Side-chain replacements in a minibinder directed at a DUF1330 domain-containing protein

Target, a DUF1330 domain-containing protein from Alphaproteobacteria: MAAYVIFDAPPGGDLEAMKPYREKAWDTLVPYGGRPIVRTGDIEVREVRRDKSWTPTRLLIIEFPTLAAARAWHESPEYQALLPLRLNARGPDNMLIVGGVAD

Starting binder, 86 residues: EALPPKVQPWVAELTDDQFRVFVQIQADDFAEMIEEARQAGRSGRLSPAEARRRMRELRRDARATARALRRVDRERRRRARRGGGQ

The predicted pose of the binder on its target:
């Protein structure tokens, strides 16, 4: 079953420092079959649980063929080599790996 | 710079909807970089001349990327017709 990587990734940060990540991150998805399916800032928060807050500004959703593929991509040496560039340029995004219906 | 050679065949395999999302991601990236360069010129982090030069370079790169995406889109549509894109 498909799995989804969801980034709540606002614009900003040190965009020059971010450049090598932007240039190379898509290469890292190729062997794992990741495909972008949503990129939007058109987000309407209709309800928030009283004991939590969530203020997403821009979402990117990448579909993978399986949960194992999404995990393998995130753990891959190629992606992990790029991740510090993003973290140093703007800090962590909120990022989730979400499984679909199992079987 | 334009699309890396190893990304081009992957882009060619995207569906219409996925391709539109990828195009939007590229457009957003360039727009953000151009805006940052403009703000750097206004704030004094860059001289006005350097800010203008950086913005010109980014606009040129955006156009080159758009041309590369149009070429790959032609190949993408061709593969969908030939490969029985079920």
């Amino acid at each position: 079953m498909a799995a989804y990587v969801i980034f709540d990734a606002p614009p900003g940060g040190d965009l020059e420092a971010m450049k090598p990540y932007r240039e190379k991150a898509w290469d890292t998805l190729v062997p794992y079959g990741g495909r972008p399916i949503v990129r939007t800032g058109d987000i309407e928060v209709r309800e928030v649980r009283r004991d939590k807050s969530w203020t997403p500004t821009r979402l990117l959703i990448i579909e993978f063929p399986t949960l194992a593929a999404a995990r393998a991509w995130h753990e891959s040496p190629e992606y992990q080599a790029l991740l510090p560039l993003r973290l140093n340029a703007r800090g962590p995004d909120n990022m989730l790996i979400v499984g679909g219906v199992a079987d | 710079e334009a699309l890396p050679p190893k990304v081009q065949p992957w882009v060619a395999e995207l569906t219409d909807d996925q391709f539109r999302v990828f195009v939007q991601i590229q457009a957003d990236d360039f727009a953000e970089m151009i805006e940052e360069a403009r703000q750097a010129g206004r704030s004094g982090r860059l001289s006005p001349a350097e800010a203008r030069r950086r913005m010109r370079e980014l606009r040129r790169d955006a156009r080159a990327t758009a041309r590369a995406l149009r070429r790959v889109d032609r190949e993408r549509r061709r593969r969908a017709r030939r490969g029985g894109g079920q």

The site combines a helical surface of the target, carrying Leu15, Arg22, Trp26, Asp27 and Val30, with a neighboring strand that runs from Arg35 to Arg39. The starting binder meets it mainly through its first two helices, with Trp10, Phe22 and Ile25 lying against target Trp26. All structures and binding outcomes described here are computed rather than measured. Each variant is built on the best design so far and compared with it.

Given Ile25Phe/Asp29Gly/Glu32Lys, the model expects greatly diminished binding, and it finds no reliable arrangement of the complex. In the starting binder's second helix, Ile25 rests on target Trp26 and Arg39, Asp29 lies against target Arg22, and Glu32 forms a salt bridge with target Arg58. Phenylalanine may crowd the first position, glycine tends to weaken a helix, and lysine would face a like charge. Any of these could account for the result.

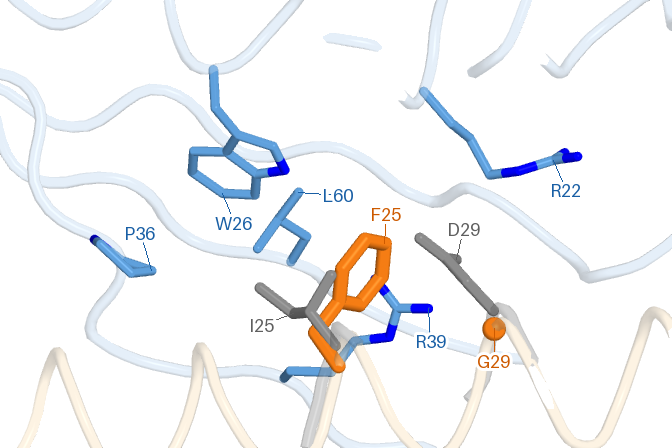
Ile25Phe and Asp29Gly overlaid on the earlier pose near target Arg22, Trp26 and Arg39, with old side chains gray, new ones orange and target residues blue. Here and below, any dashes link polar atoms that lie close in one sampled model; the text goes by what most predictions agree on, which may be fewer bonds.

If we introduce Pro4Ser/Gln8Glu/Ala62Glu, we see much looser predicted binding, with no dependable pose. Binder Pro4, in the opening loop, only grazes target Glu23 and Asp27, while Gln8 and Ala62 have no persistent partner, so the contacts do not explain the loss. The added negative charge may be unwelcome near the target's acidic residues, or it may disturb the binder itself.

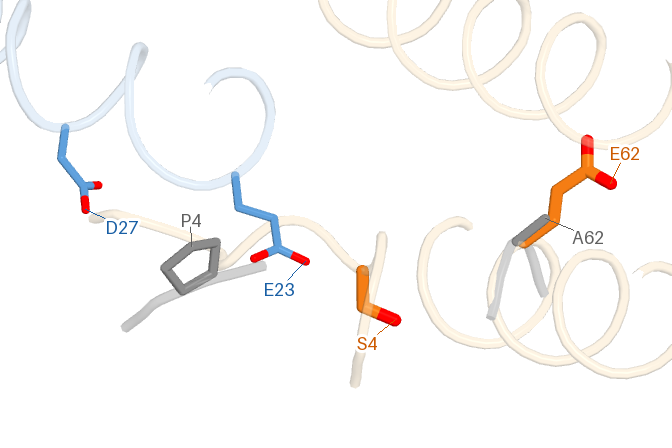
Pro4Ser and Ala62Glu overlaid on the earlier pose, with target Glu23 and Asp27.

The predicted effect of Glu13Arg/Val21Ala/Glu36Leu on binding is strongly negative, and the binder cannot be placed with confidence. Arginine at binder position 13 would turn a salt bridge with target Arg35 into a repulsion. Alanine would cover less of the target strand, where Val21 spans Pro36 to Arg39. Leucine could in principle suit target Leu15, the partner of binder Glu36, but its own effect is hidden in this combination.

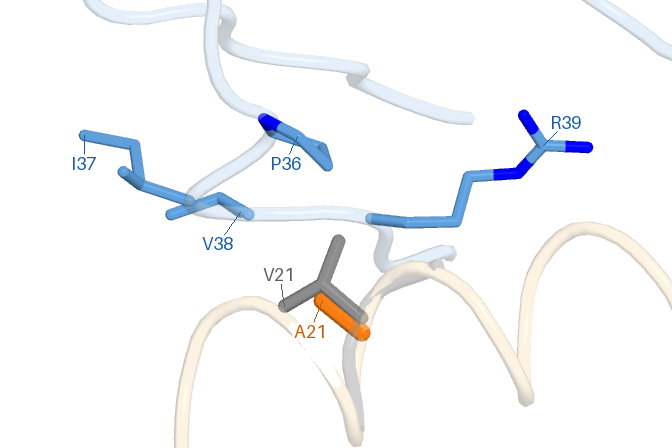
Val21Ala overlaid on the earlier pose, beside target Pro36, Ile37, Val38 and Arg39.

After Ile25Val, predicted binding of the target deteriorates sharply, and no credible pose remains. This replacement removes just one methylene group from the side chain that sits against target Trp26 and Arg39. Because it is made alone, it shows how sensitive the position is. The likely reason is that close packing here needs the full reach of isoleucine.

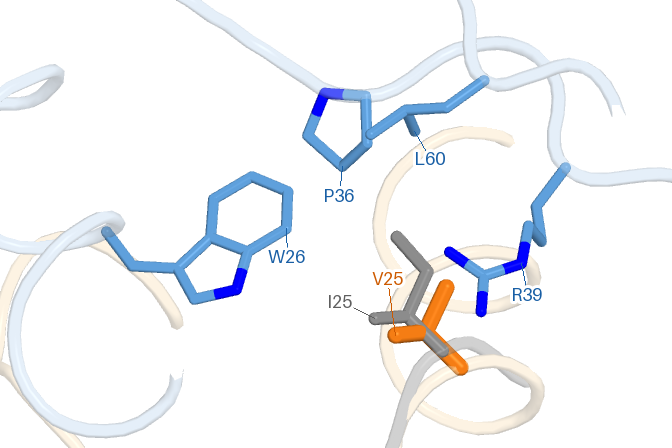
Ile25Val overlaid on the earlier pose, among target Trp26, Pro36, Arg39 and Leu60.

Given Gln18Glu/Met33Tyr, binding is expected to be much diminished, and the modelled complex is uncertain. Both positions are in the binder's second helix, where Gln18 leans on target Arg35 and Met33 on target Arg22. A glutamate beside an arginine looks reasonable, so simple charge pairing does not explain the outcome. The rigid tyrosine ring may fit poorly where flexible methionine lay, although the two replacements cannot be separated.

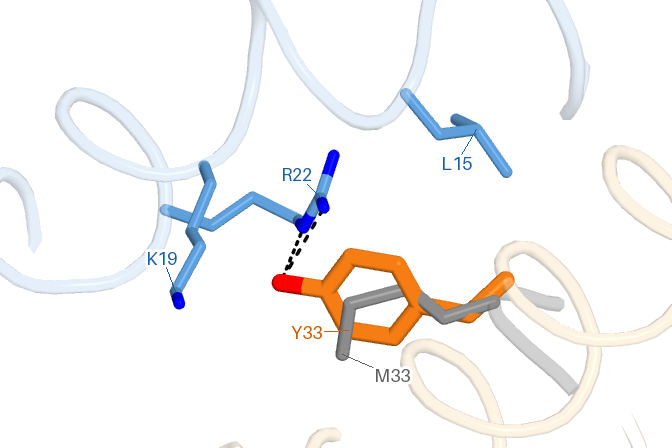
Met33Tyr with target Leu15, Lys19 and Arg22.

With Glu1Ser/Glu36Gln/Asp61Glu introduced, we see tighter predicted binding. Binder Gln36 keeps the contact with target Leu15 and adds hydrogen bonds to the backbone of Gly13 and Leu15, plausibly because its amide can donate a hydrogen bond where a carboxylate cannot. In the third helix, Asp61 had no lasting partner, whereas the longer Glu61 reaches target Lys19 in a salt bridge, though it also approaches the like charge of target Glu23. Ser1 only brushes Glu23. Elsewhere, binder Asp29 pairs with target Arg22, and Met33 settles against target Leu15 and Lys19. No single replacement can be credited, and all three are carried forward in the new best design so far.

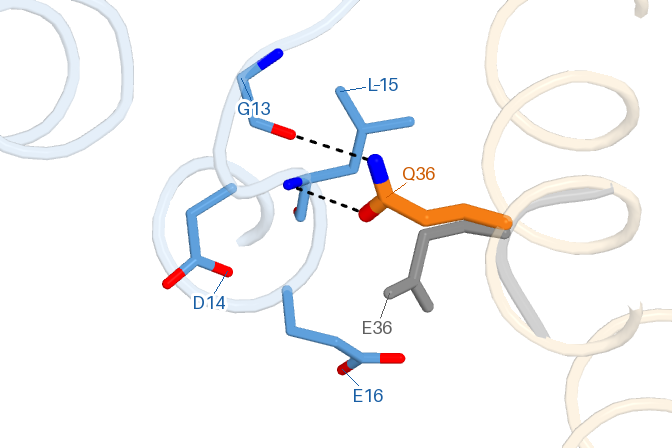
Glu36Gln beside the target segment from Gly13 to Glu16.

The effect of Phe22Ser/Met33Asp on computed binding is strongly negative, leaving no trustworthy pose. Binder Phe22 lies on target Trp26 and Pro36, and Met33 on target Leu15 and Lys19. Both give way to short polar side chains, which probably leaves these nonpolar surfaces poorly covered, even if aspartate might attract the lysine.

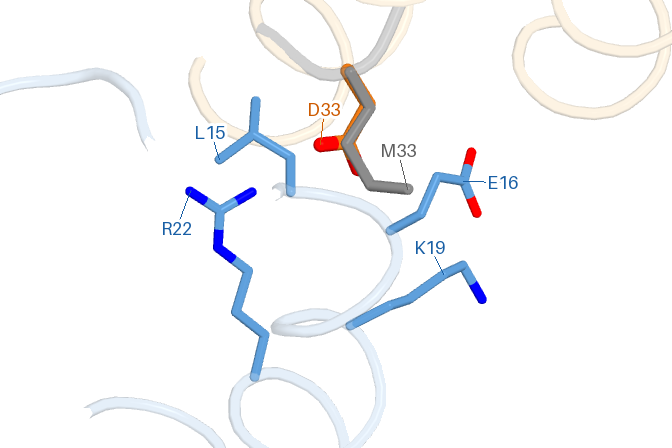
Met33Asp overlaid on the earlier pose, near target Leu15, Glu16, Lys19 and Arg22.

Binding of the target after Pro4Ser alone is predicted to improve. Where proline made only glancing contact with target Glu23 and Asp27, serine forms a hydrogen bond to Asp27, and binder Trp10 also rests against target Arg35. A small hydrogen-bond donor appears well suited to the carboxylate beside this loop. The earlier loss with Pro4Ser/Gln8Glu/Ala62Glu therefore probably came from the accompanying glutamates, although the background also differed. Ser4 is retained.

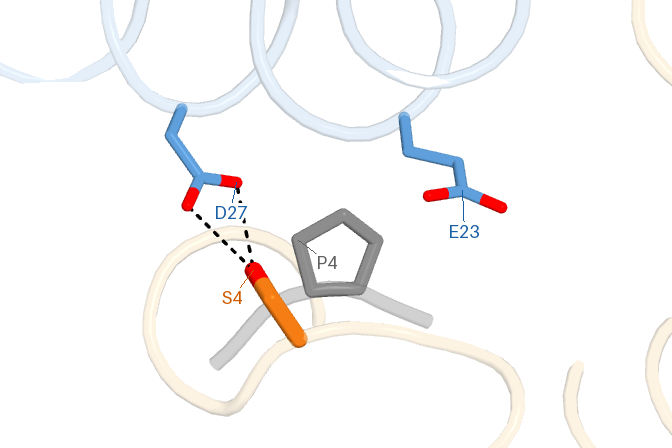
Pro4Ser with target Glu23 and Asp27.

Given Phe22Leu/Glu32Gln/Ala80Arg, the model expects far weaker binding and settles on no reliable pose. Leucine keeps binder position 22 hydrophobic but offers no flat ring to target Trp26 and Pro36. Glutamine removes the charge that paired binder Glu32 with target Arg58. Ala80, in the third helix, has no regular contact with the target, so the first two replacements are the likelier causes.

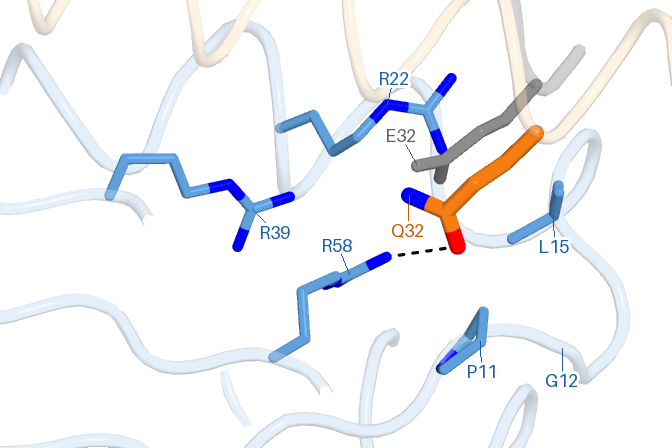
Glu32Gln with nearby target residues, including Arg22, Arg39 and Arg58.

If we introduce Ser4Gly, predicted binding becomes much looser. The hydrogen bond to target Asp27 disappears, and the loss extends into the binder's first helix, where Lys6 leaves target Asp27 and Val7 leaves both Trp26 and Asp27. Proline also lacked the hydrogen bond, yet the starting binder held these neighboring contacts. This suggests that the flexibility of glycine adds to the damage by loosening the start of the helix.

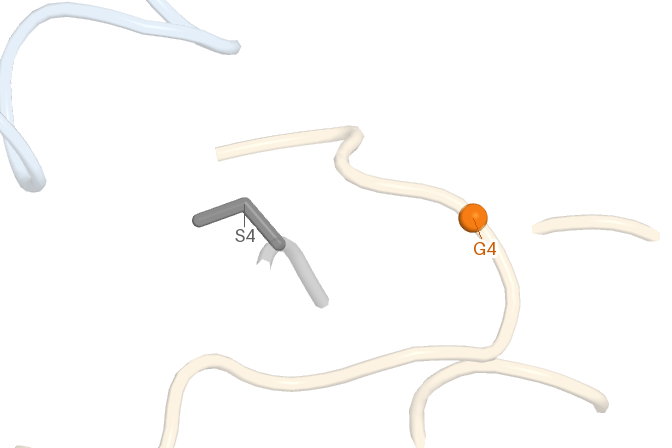
Ser4Gly, with the earlier binder overlaid on the new pose and no target residue near enough to be drawn.

The modelled effect of Glu13Asp/Gln18Asp is strongly negative, and the binder's position becomes uncertain. Both original side chains engage target Arg35, Glu13 through a salt bridge and Gln18 by lying against it. Aspartate carries a complementary charge but is shorter than either and less favorable in a helix. Charge alone is evidently not enough, and reach may matter as well.

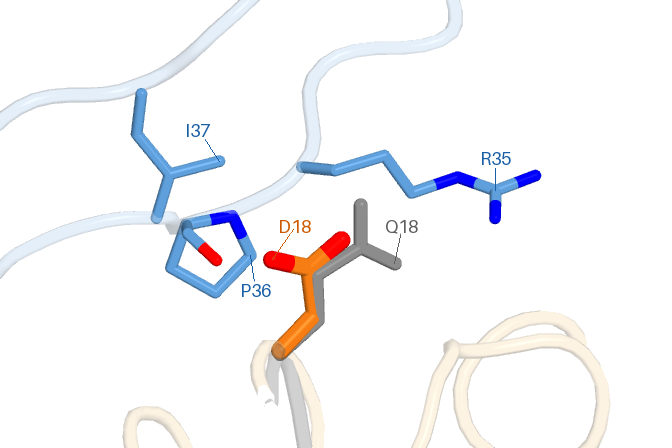
Gln18Asp overlaid on the earlier pose, beside target Arg35, Pro36 and Ile37.

After Gln36Glu/Arg54Leu/Glu61Asp, computed binding deteriorates greatly and the binder shifts on the target. Binder Glu36 still touches target Leu15 but lacks the backbone hydrogen bonds, and Asp61 no longer reaches target Lys19. Leu54, in the third helix, gives up the arginine's salt bridge to target Glu16 for a faint contact with Leu15. Binder Ser4, Lys6 and Val7 also lose contacts around target Trp26 and Asp27. New contacts from binder Asp29 to target Arg39 and from Glu32 to target Pro11 do not compensate. The result supports the value of Gln36 and Glu61, but Arg54Leu could share the responsibility.

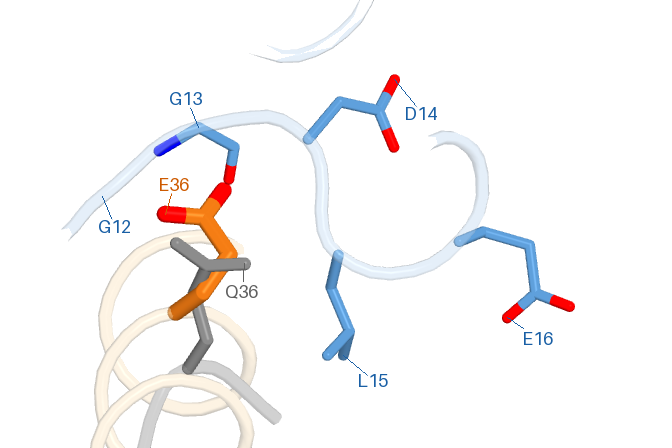
Gln36Glu beside the target segment from Gly12 to Glu16.

Given Leu14Tyr/Asp28Val, the model expects severely diminished binding, without a well-defined pose. Binder Leu14, in the loop between the first two helices, rests on target Arg35, and tyrosine may be too bulky there. Valine in the second helix cannot reproduce the salt bridge from Asp28 to target Arg39. Either change could be responsible.

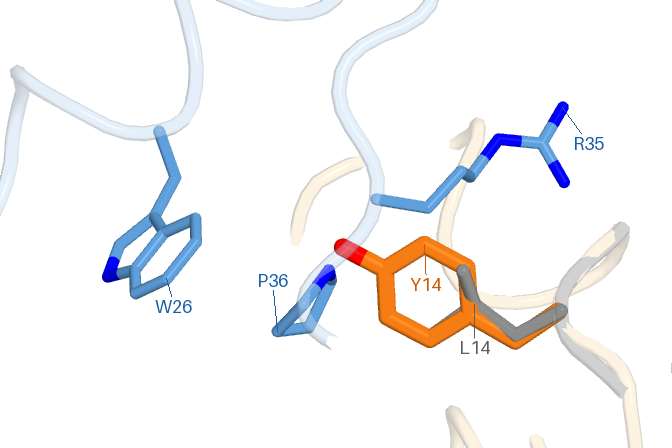
Leu14Tyr overlaid on the earlier pose, near target Trp26, Arg35 and Pro36.

With Phe22Tyr/Glu61Asp introduced, we see far looser predicted binding and no convincing placement. Tyrosine preserves the binder's ring against target Trp26 and Pro36 but adds a hydroxyl, which may lack room or a partner. Aspartate shortens the side chain that reached target Lys19. Both replacements are chemically conservative, so at least one of these positions seems to demand an exact fit.

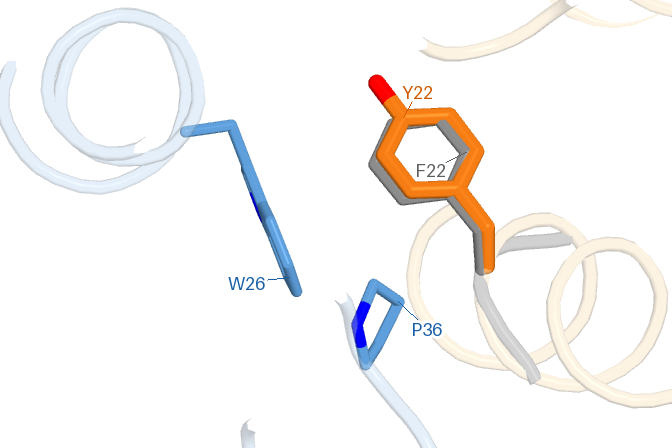
Phe22Tyr with target Trp26 and Pro36.

The predicted effect of Val7Met/Glu13Met on binding is negative, though milder than the preceding losses. In the binder's first helix, Met7 keeps valine's contacts with target Trp26 and Asp27. Met13, however, hardly meets target Arg35, which glutamate held by a salt bridge and a backbone hydrogen bond. Binder Trp10 also loses Arg35, and Asp28 loses its salt bridge to target Arg39, while new bridges join binder Asp29 to Arg39 and Glu32 to target Arg22. The weakened hold on Arg35 is the most plausible cause.

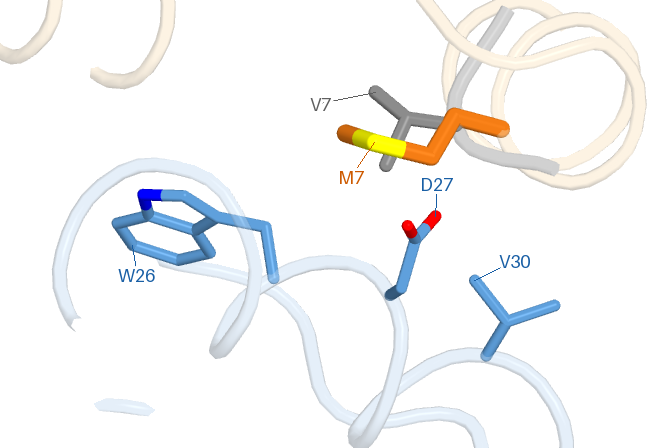
Val7Met with target Trp26, Asp27 and Val30.

Binding of the target after Pro9Ala/Asp28Glu is predicted to improve. Binder Asp28 paired with target Arg39, whereas the longer Glu28 bridges to both Arg39 and Arg58. Salt bridges from binder Asp29 to target Arg39 and from Glu32 to target Arg22 also appear, although these accompanied a loss in the preceding variant. Position 9 has no stable target contact before or after, but alanine may steady the first helix, so the gain cannot be assigned to Glu28 alone. Both replacements are kept.

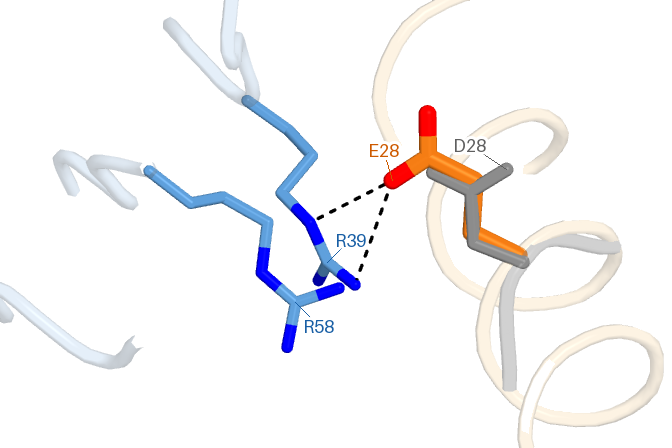
Asp28Glu with target Arg39 and Arg58.

This variant is the best design overall. It carries Glu1Ser/Pro4Ser/Pro9Ala/Asp28Glu/Glu36Gln/Asp61Glu, has a confidently modelled interface, and is predicted to bind far better than the starting binder.

Final binder: SALSPKVQAWVAELTDDQFRVFVQIQAEDFAEMIEQARQAGRSGRLSPAEARRRMRELRREARATARALRRVDRERRRRARRGGGQ

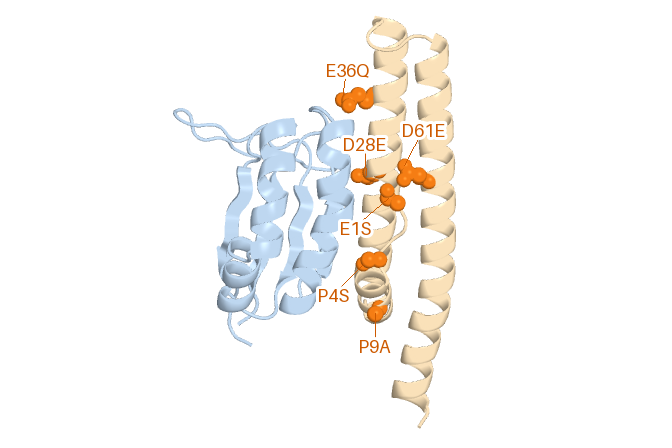
The final complex, with the target pale blue, the binder pale orange and side chains that differ from the start shown as orange spheres.

The predictions favor a closely fitted hydrophobic center, with binder Val7, Trp10, Phe22 and Ile25 around target Trp26, Val21 on the adjacent strand, and Met33 over target Leu15. Isoleucine at position 25 has the most direct support, while the evidence for Phe22, Val21 and Met33 comes from combined replacements, and Trp10 is untested. Around this center they favor acidic side chains long enough to reach the target's basic residues: Glu13 for Arg35, Glu28, Asp29 and Glu32 for the cluster of Arg22, Arg39 and Arg58, and Glu61 for Lys19. At the edges they favor neutral hydrogen-bond donors, namely Ser4 for target Asp27, Gln36 for the backbone of target Gly13 and Leu15, and possibly Ser1, which in the final model bonds to target Lys19 and Glu23. They disfavor glycine at position 4, shrinking or enlarging the central side chains, and shortening, neutralizing or reversing the acids that face the target's arginines and lysine.